# Mutating a nanobody against a DUF469 protein

The target was a DUF469 domain-containing protein from Piscirickettsiaceae: MSIEQTTQRNRRLRKKLFVGEFTVHVFEVTLQLKEMSLESFEQFVDEFIDVIEENHLILGGSGDGTRQFRGIVASEKRYASATEEDRKTIEAWLKKQPQCDEATVGELVDMNDVF

The starting binder was a nanobody (VHH): EVQLVESGGGLVQAGDSLRLSCTASGRTSSIFVVAWFRQAPGKEREFVSVIWKPIGFTDYADSVRGRFSISADSAKNTVYLQMNSLKPEDTAVYYCAVILGLHSVMWDREDEYDHWGQGTQVTVSS

Here is the predicted structure of the unmutated complex.
């Protein structure tokens, strides 16, 4: 079995498992928001999602009502990682928002390590 | 155009395990989020677990974290919810639901979901 054949077989497995050259990095976001109505919370989340998607990222997350939000940010492209520049851009935007009492933007982590 | 069918519910004793299945049919290639919700008698429907398929990310409500596990078998268009160490409080109708398209989501919100299954009853006796 040639090195090229072994590398090709192992590449498919690496792609399936999101490891090696297919490693994907993501970052967490945790927000403490000022008390607001459900409508205002939904508007804020919509604005946040707009910024996320303008930067070619996607956001999946949940809130505990109208004051807390927890999420994961990833590249919109499969097999692409969020970058340090993405982290800084999103953090900078969040720190300007009057709705945020605290915004914690996590370090880049391997998607497999978030579980 | 997407149909979802849950199965695997039943009557079990506290401490038992069950595995629920959600099988999708129709135009399934655009399914990017699959979640389980549940509704106990007299209560609002609540989020249980999610798989965010583009990156394989999974999450759980705090009440089931460590006991429930969500997984997918893409070849069968099926998502599973493995429920271990079941408690009477887990008694509910369990629904699977899906979000179509690759976009940002609030996966614990019912109004984000495009299609819902009919539900499968899980009853846990003490």
């Amino acid at each position: 079995m040639s090195i090229e054949q072994t590398t090709q077989r192992n590449r498919r497995l690496r792609k399936k498992l999101f490891v090696g050259e297919f490693t994907v990095h993501v970052f967490e976001v945790t927000l403490q928001l000022k008390e607001m109505s459900l409508e205002s919370f939904e508007q804020f989340v919509d604005e946040f999602i707009d910024v996320i998607e303008e930067n070619h990222l996607i956001l999946g997350g949940s809130g505990d009502g109208t004051r807390q939000f927890r999420g994961i940010v990833a590249s919109e492209k499969r097999y692409a990682s969020a970058t340090e520049e993405d982290r800084k851009t999103i953090e900078a935007w969040l720190k300007k928002q009057p709705q945020c009492d605290e915004a914690t933007v996590g370090e880049l982590v391997d998607m497999n390590d978030v579980f | 155009e997407v149909q979802l069918v849950e199965s695997g519910g039943g009557l079990v004793q506290a401490g038992d395990s069950l595995r629920l299945s959600c099988t999708a049919s129709g135009r399934t290639s655009s399914i990017f989020v699959v979640a389980w919700f549940r509704q106990a008698p007299g209560k609002e429907r609540e989020f249980v677990s999610v798989i965010w398929k583009p990156i394989g990310f999974t999450d759980y409500a705090d009440s089931v974290r460590g006991r429930f596990s969500i997984s997918a078998d893409s070849a069968k268009n099926t998502v599973y919810l493995q429920m271990n160490s079941l408690k009477p409080e887990d008694t509910a109708v369990y629904y699977c639901a899906v979000i179509l398209g690759l976009h940002s989501v609030m996966w614990d919100r019912e109004d984000e979901y495009d299609h819902w299954g009919q539900g499968t009853q899980v009853t846990v006796s003490s």

The site centered on the target's strand from Ile58 to Ser62, which paired with the backbone of the binder's CDR3. CDR3 also reached a target helix bearing Val45, Ile49 and Glu53, while CDR2 lay against the target's Ile72, Met111, Val114 and Phe115.

All structures and binding effects here were computed, not measured. Residues are numbered sequentially along each chain, not by an antibody scheme. Each mutant was compared with the parent sequence, meaning the best design up to that point.

## 1. K53L+I55V

The K53L+I55V change was predicted to help binding. In CDR2, Lys53 had lacked a steady contact, whereas leucine reached the target's Phe115. Val55 kept the isoleucine's packing against the target's Met111 and added a backbone hydrogen bond to it. The pose also shifted, and neither mutation could be credited alone. This mutant became the parent sequence.

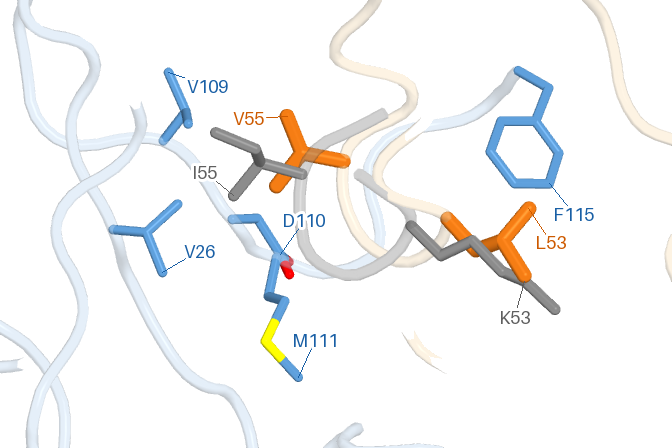
K53L and I55V near the target's Met111 and Phe115, with the old binder laid onto the new pose (old side chains gray, new orange, target residues blue). Throughout, dashed lines are the polar contacts of just the one model drawn; the description keeps to bonds found in a majority of the models.

## 2. F57Y+D59N+D108V

With F57Y+D59N+D108V introduced, predicted affinity fell sharply. In a shifted pose, CDR2's Tyr57 kept the target's Ile72 but lost Glu28 and Arg70. Asn59 gave up the aspartate's salt bridge to the target's Arg70 and hydrogen bond to Ser62. CDR3's Val108 could not hydrogen-bond to the target's Gly63 backbone as aspartate had. These polar losses were a plausible cause, and the parent sequence stayed.

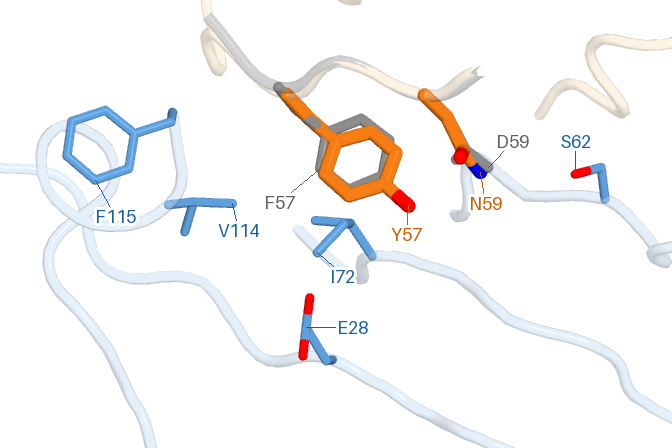
F57Y and D59N near the target's Glu28, Ser62 and Ile72, with the old binder laid onto the new pose.

## 3. W52V+W107H

W52V+W107H was expected to make the binder less potent than the parent sequence. CDR2's Trp52 had covered the target's Val26, Ile72 and Met111, while valine made no lasting contact. CDR3's His107 still paired with the target's Gly61 but missed Ile72. The smaller side chains probably left hydrophobic surface uncovered, and both tryptophans were retained.

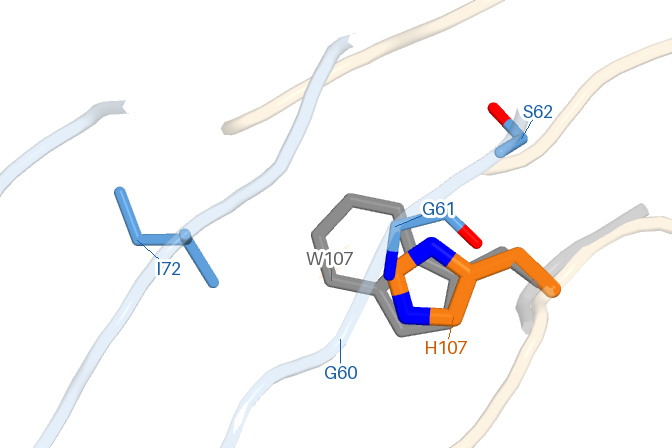
W107H beside the target's Gly60, Gly61 and Ile72.

## 4. P54V

The P54V change hurt predicted binding and was dropped. Valine at this CDR2 position leaned on the target's Met111 just as proline had. The binder's Trp52 lost the target's Val26 while its Ser104 gained packing on Leu59, so the contacts offered no clear explanation.

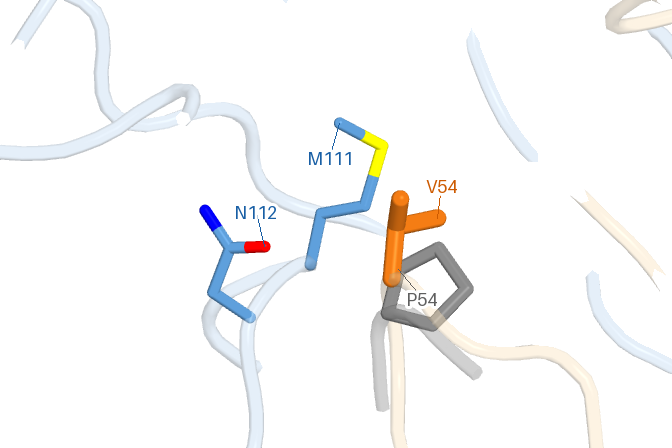
P54V beside the target's Met111 and Asn112.

## 5. L53V

With L53V introduced, computed affinity held about steady. The shorter CDR2 side chain no longer reached the target's Phe115, suggesting that this contact had contributed little. Leu53 remained in the parent sequence.

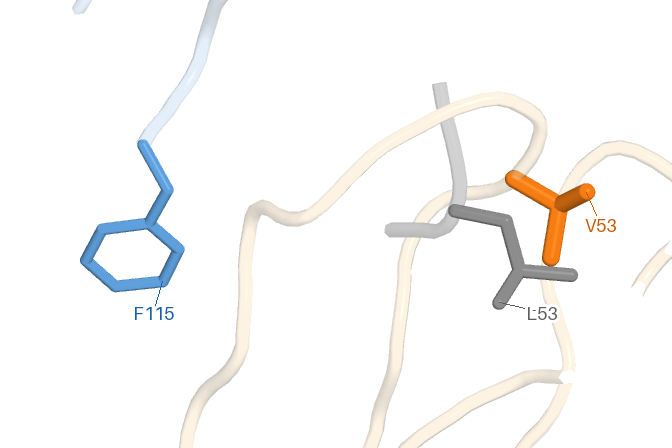
L53V near the target's Phe115.

## 6. F57R+S104N

F57R+S104N was predicted to leave the binder far less potent, and it was discarded. The mutant could not be placed reliably on the target, so its contacts were unknown. In CDR2, it replaced a ring lying against the target's Glu28, Arg70 and Ile72 with a positive charge. In CDR3, it enlarged a serine that had touched the target's Ile49 and hydrogen-bonded to Glu53 and the Leu59 backbone. Charge repulsion or crowding might have been responsible.

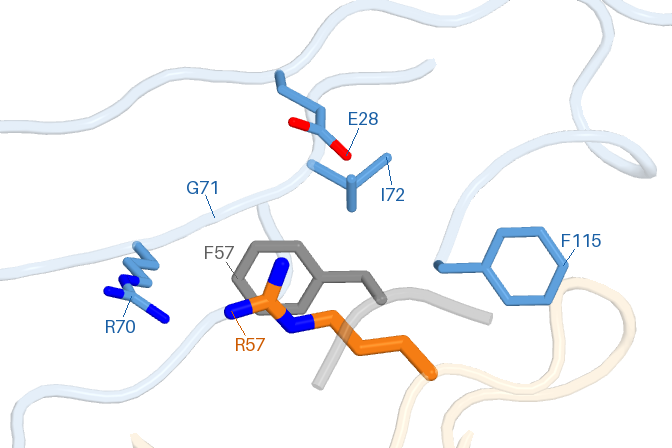
F57R with the target's Glu28, Arg70 and Ile72.

## 7. D108E

The D108E change weakened modeled binding and was not kept. Glutamate preserved the charge in CDR3 and still touched the target's Ser62, but the hydrogen bond to the Gly63 backbone disappeared and the pose moved. Charge alone was apparently insufficient here.

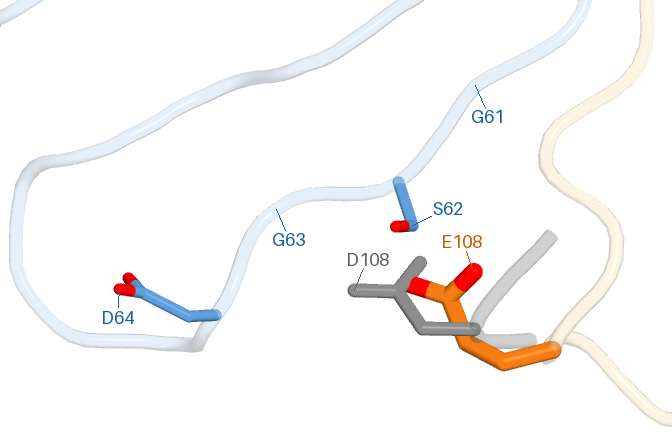
D108E beside the target's Ser62 and Gly63.

## 8. F32L+P54L+F57P

With F32L+P54L+F57P introduced, predicted affinity dropped steeply, leaving the parent sequence in place. No dependable binding mode emerged. CDR1's Phe32 had touched the target's Phe18 and Met111, and CDR2's Pro54 had shared Met111. Removing the rings at binder positions 32 and 57 may have cost packing, and relocating a proline may have distorted CDR2.

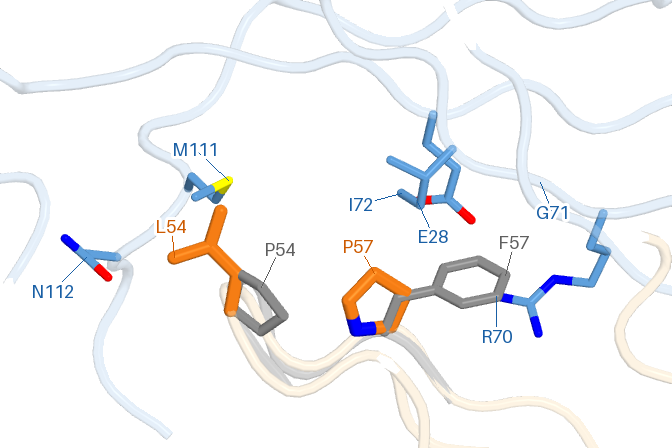
P54L and F57P near the target's Arg70, Ile72 and Met111, with the mutant laid onto the earlier pose.

## 9. D108Q

D108Q was expected to lower the binder's potency and was set aside. Glutamine did keep the hydrogen bond to the target's Gly63 backbone. Yet the pose shifted, and the binder's Trp107 lost the target's Ile72. Glutamine and glutamate are both a carbon longer than aspartate, so length seemed to matter at this position.

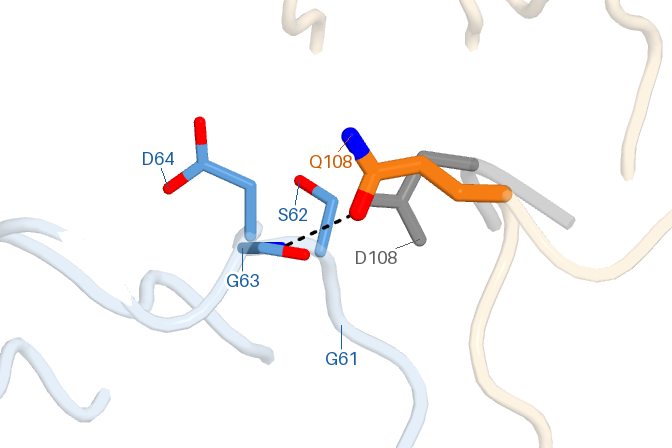
D108Q beside the target's Ser62 and Gly63.

## 10. F57Y+L102Y+H103R

The F57Y+L102Y+H103R change improved predicted binding. CDR3's Leu102 had touched only the target's Ile58. Tyrosine kept that contact, extended to Glu76 and Arg78, and hydrogen-bonded to the Ser75 backbone, a good match for an aromatic ring with a polar tip.

The binder's Arg103, like the histidine before it, only grazed the target. Its Tyr57 rested on the target's Ile72 and Val114, and framework Asp62 gained a salt bridge to the target's Arg70. No mutation was tested alone, and all three entered the parent sequence.

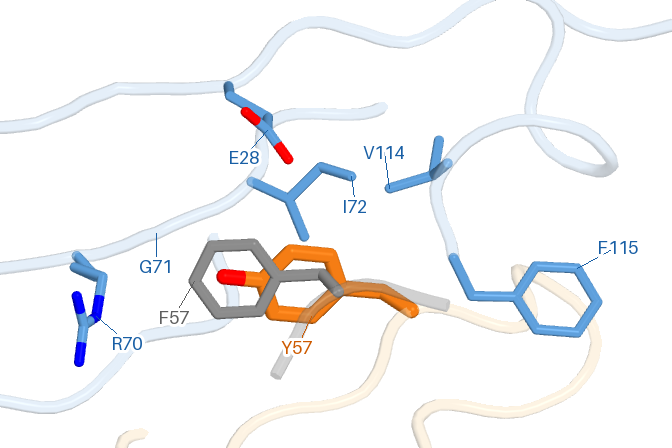
F57Y among the target's Glu28, Arg70, Ile72 and Val114.

## 11. P54Y+Y102D+W107R

With P54Y+Y102D+W107R introduced, computed affinity fell a long way, and the mutant was rejected. Asp102 lost the tyrosine's contacts, merely brushing the target's like-charged Glu76. Arg107 kept backbone pairing with the target's Gly61 but lost packing on Gly60 and Ile72. In a shifted pose, the binder's Tyr54 reached the target's Ile58, Glu76 and Arg78, apparently without compensating for the lost CDR3 rings.

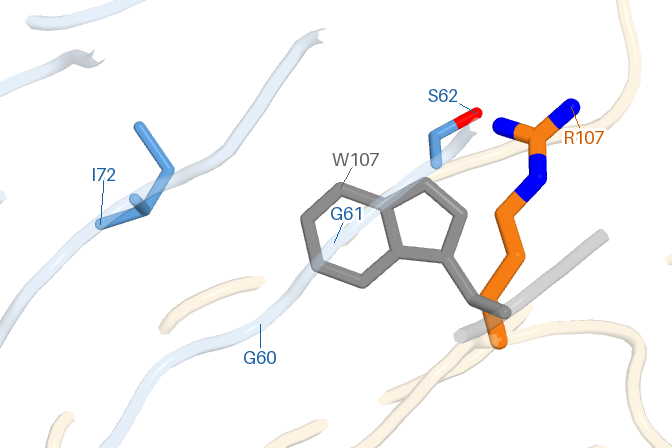
W107R beside the target's Gly60, Gly61, Ser62 and Ile72.

## 12. F32W+Y102H+V105Q

F32W+Y102H+V105Q was predicted to make the binder much less potent, so the parent sequence stood. Trp32 still touched the target's Arg78, His102 preserved the tyrosine's contacts, and Gln105 remained paired with the target's strand. Elsewhere, the binder's Asp62 lost the target's Arg70 and its Trp107 lost Ile72. The contacts did not readily explain so large a decline.

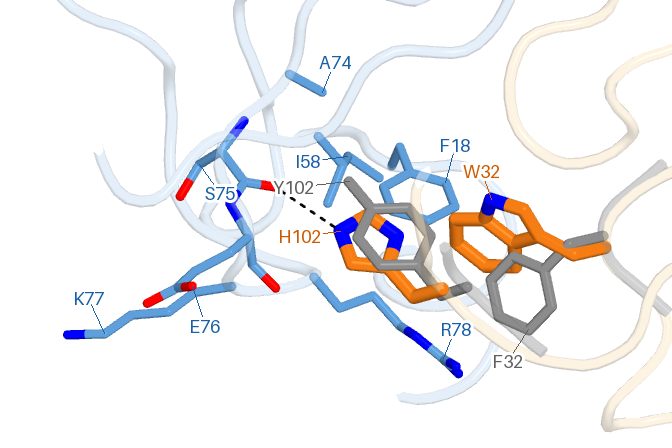
Y102H and F32W near the target's Ile58, Ser75, Glu76 and Arg78.

## 13. M106W

The M106W change hurt modeled binding and was dropped. CDR3's Met106 had nestled among the target's Phe41, Val45, Gly61, Ser62 and Phe69. Tryptophan kept the hydrophobic partners and reached Glu42, but lost Gly61 and Ser62. Its neighbor Trp107 also lost the target's Ile72. A flexible chain probably fitted between helix and strand better than a rigid, bulky ring.

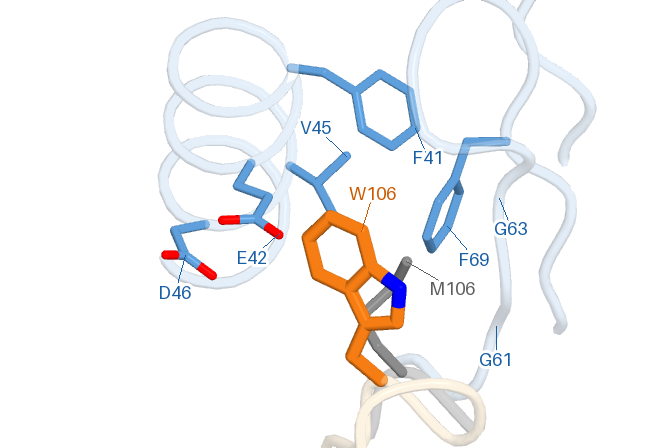
M106W among the target's Phe41, Glu42, Val45 and Phe69.

## 14. P54D

With P54D introduced, predicted affinity rose. Pro54 had by now been resting on the target's Phe18, whereas aspartate formed a salt bridge with the target's Arg78. The binder's Phe32 let go of that arginine, and its Trp52 gained the target's Ala74. Charge pairing was the likely benefit of this single mutation, which joined the parent sequence.

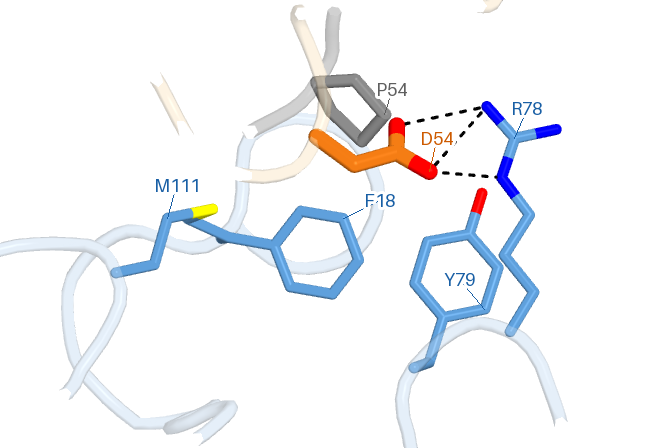
P54D near the target's Phe18 and Arg78.

## 15. S29Y

S29Y was expected to leave the binder about as potent as before. CDR1's Ser29 had made no stable contact, and tyrosine only skimmed the target's Arg78. The position seemed too peripheral to reward a ring, and serine stayed.

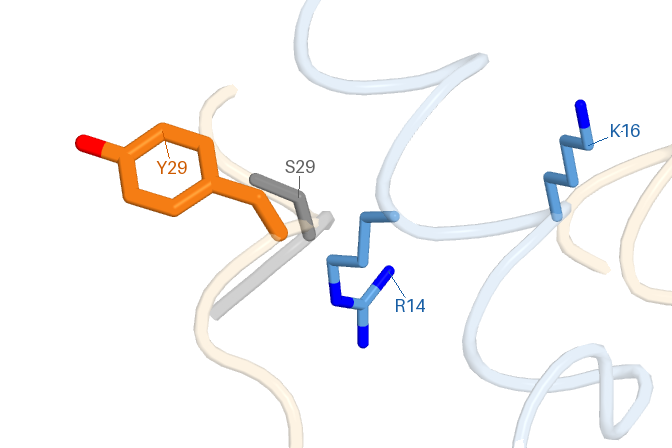
S29Y with the target's Arg14 and Lys16.

## 16. D59L+M106W+D108L

The D59L+M106W+D108L change greatly weakened predicted binding and was not adopted. Both leucines touched the target's Ser62, but Leu59 lost the aspartate's hydrogen bond to it, and Leu108 lost the bond to the target's Gly63 backbone. Trp106, already unfavorable alone, lost the target's Gly61 and Phe69. Nonpolar contact seemed a poor substitute for hydrogen bonding at this end of the strand.

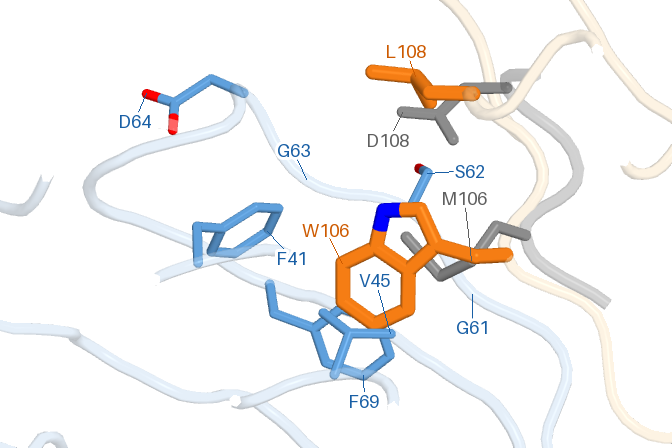
M106W and D108L near the target's Phe41, Val45, Ser62 and Gly63.

## What the target favored

The best design was mutant 14, carrying K53L+P54D+I55V+F57Y+L102Y+H103R. It had a confidently modeled interface and was predicted to bind far better than the starting nanobody.

Its sequence was: EVQLVESGGGLVQAGDSLRLSCTASGRTSSIFVVAWFRQAPGKEREFVSVIWLDVGYTDYADSVRGRFSISADSAKNTVYLQMNSLKPEDTAVYYCAVILGYRSVMWDREDEYDHWGQGTQVTVSS

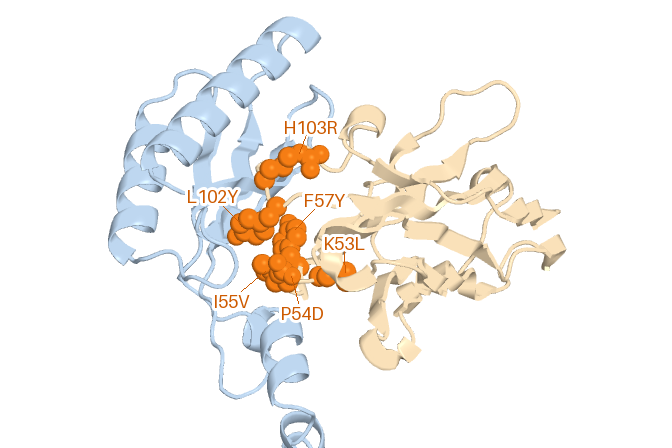
The whole final complex, with the target pale blue, the binder pale orange and side chains differing from the start as orange spheres.

The predictions favored a CDR3 whose Val105 and Trp107 paired backbone to backbone with the target's strand at Leu59 and Gly61. Single mutations supported a flexible methionine at binder position 106, between helix and strand, and a short aspartate at 108, against the target's Gly63. They also supported an aspartate at 54, facing the target's Arg78.

Combined mutations gave less certain support to aromatic side chains at binder positions 52, 57 and 107 around the target's Ile72, and to tyrosine at 102 along the target's Ser75 to Arg78. The same held for the binder's hydrogen-bonding Ser104 and Asp59, facing the target's Glu53 and Ser62, respectively. Binder positions 29 and 53 tolerated the single changes tried.

The predictions argued against tryptophan at binder position 106, longer side chains at 108, stripping away the central aromatic rings, and replacing the aspartates near the target's Ser62 with hydrophobic residues.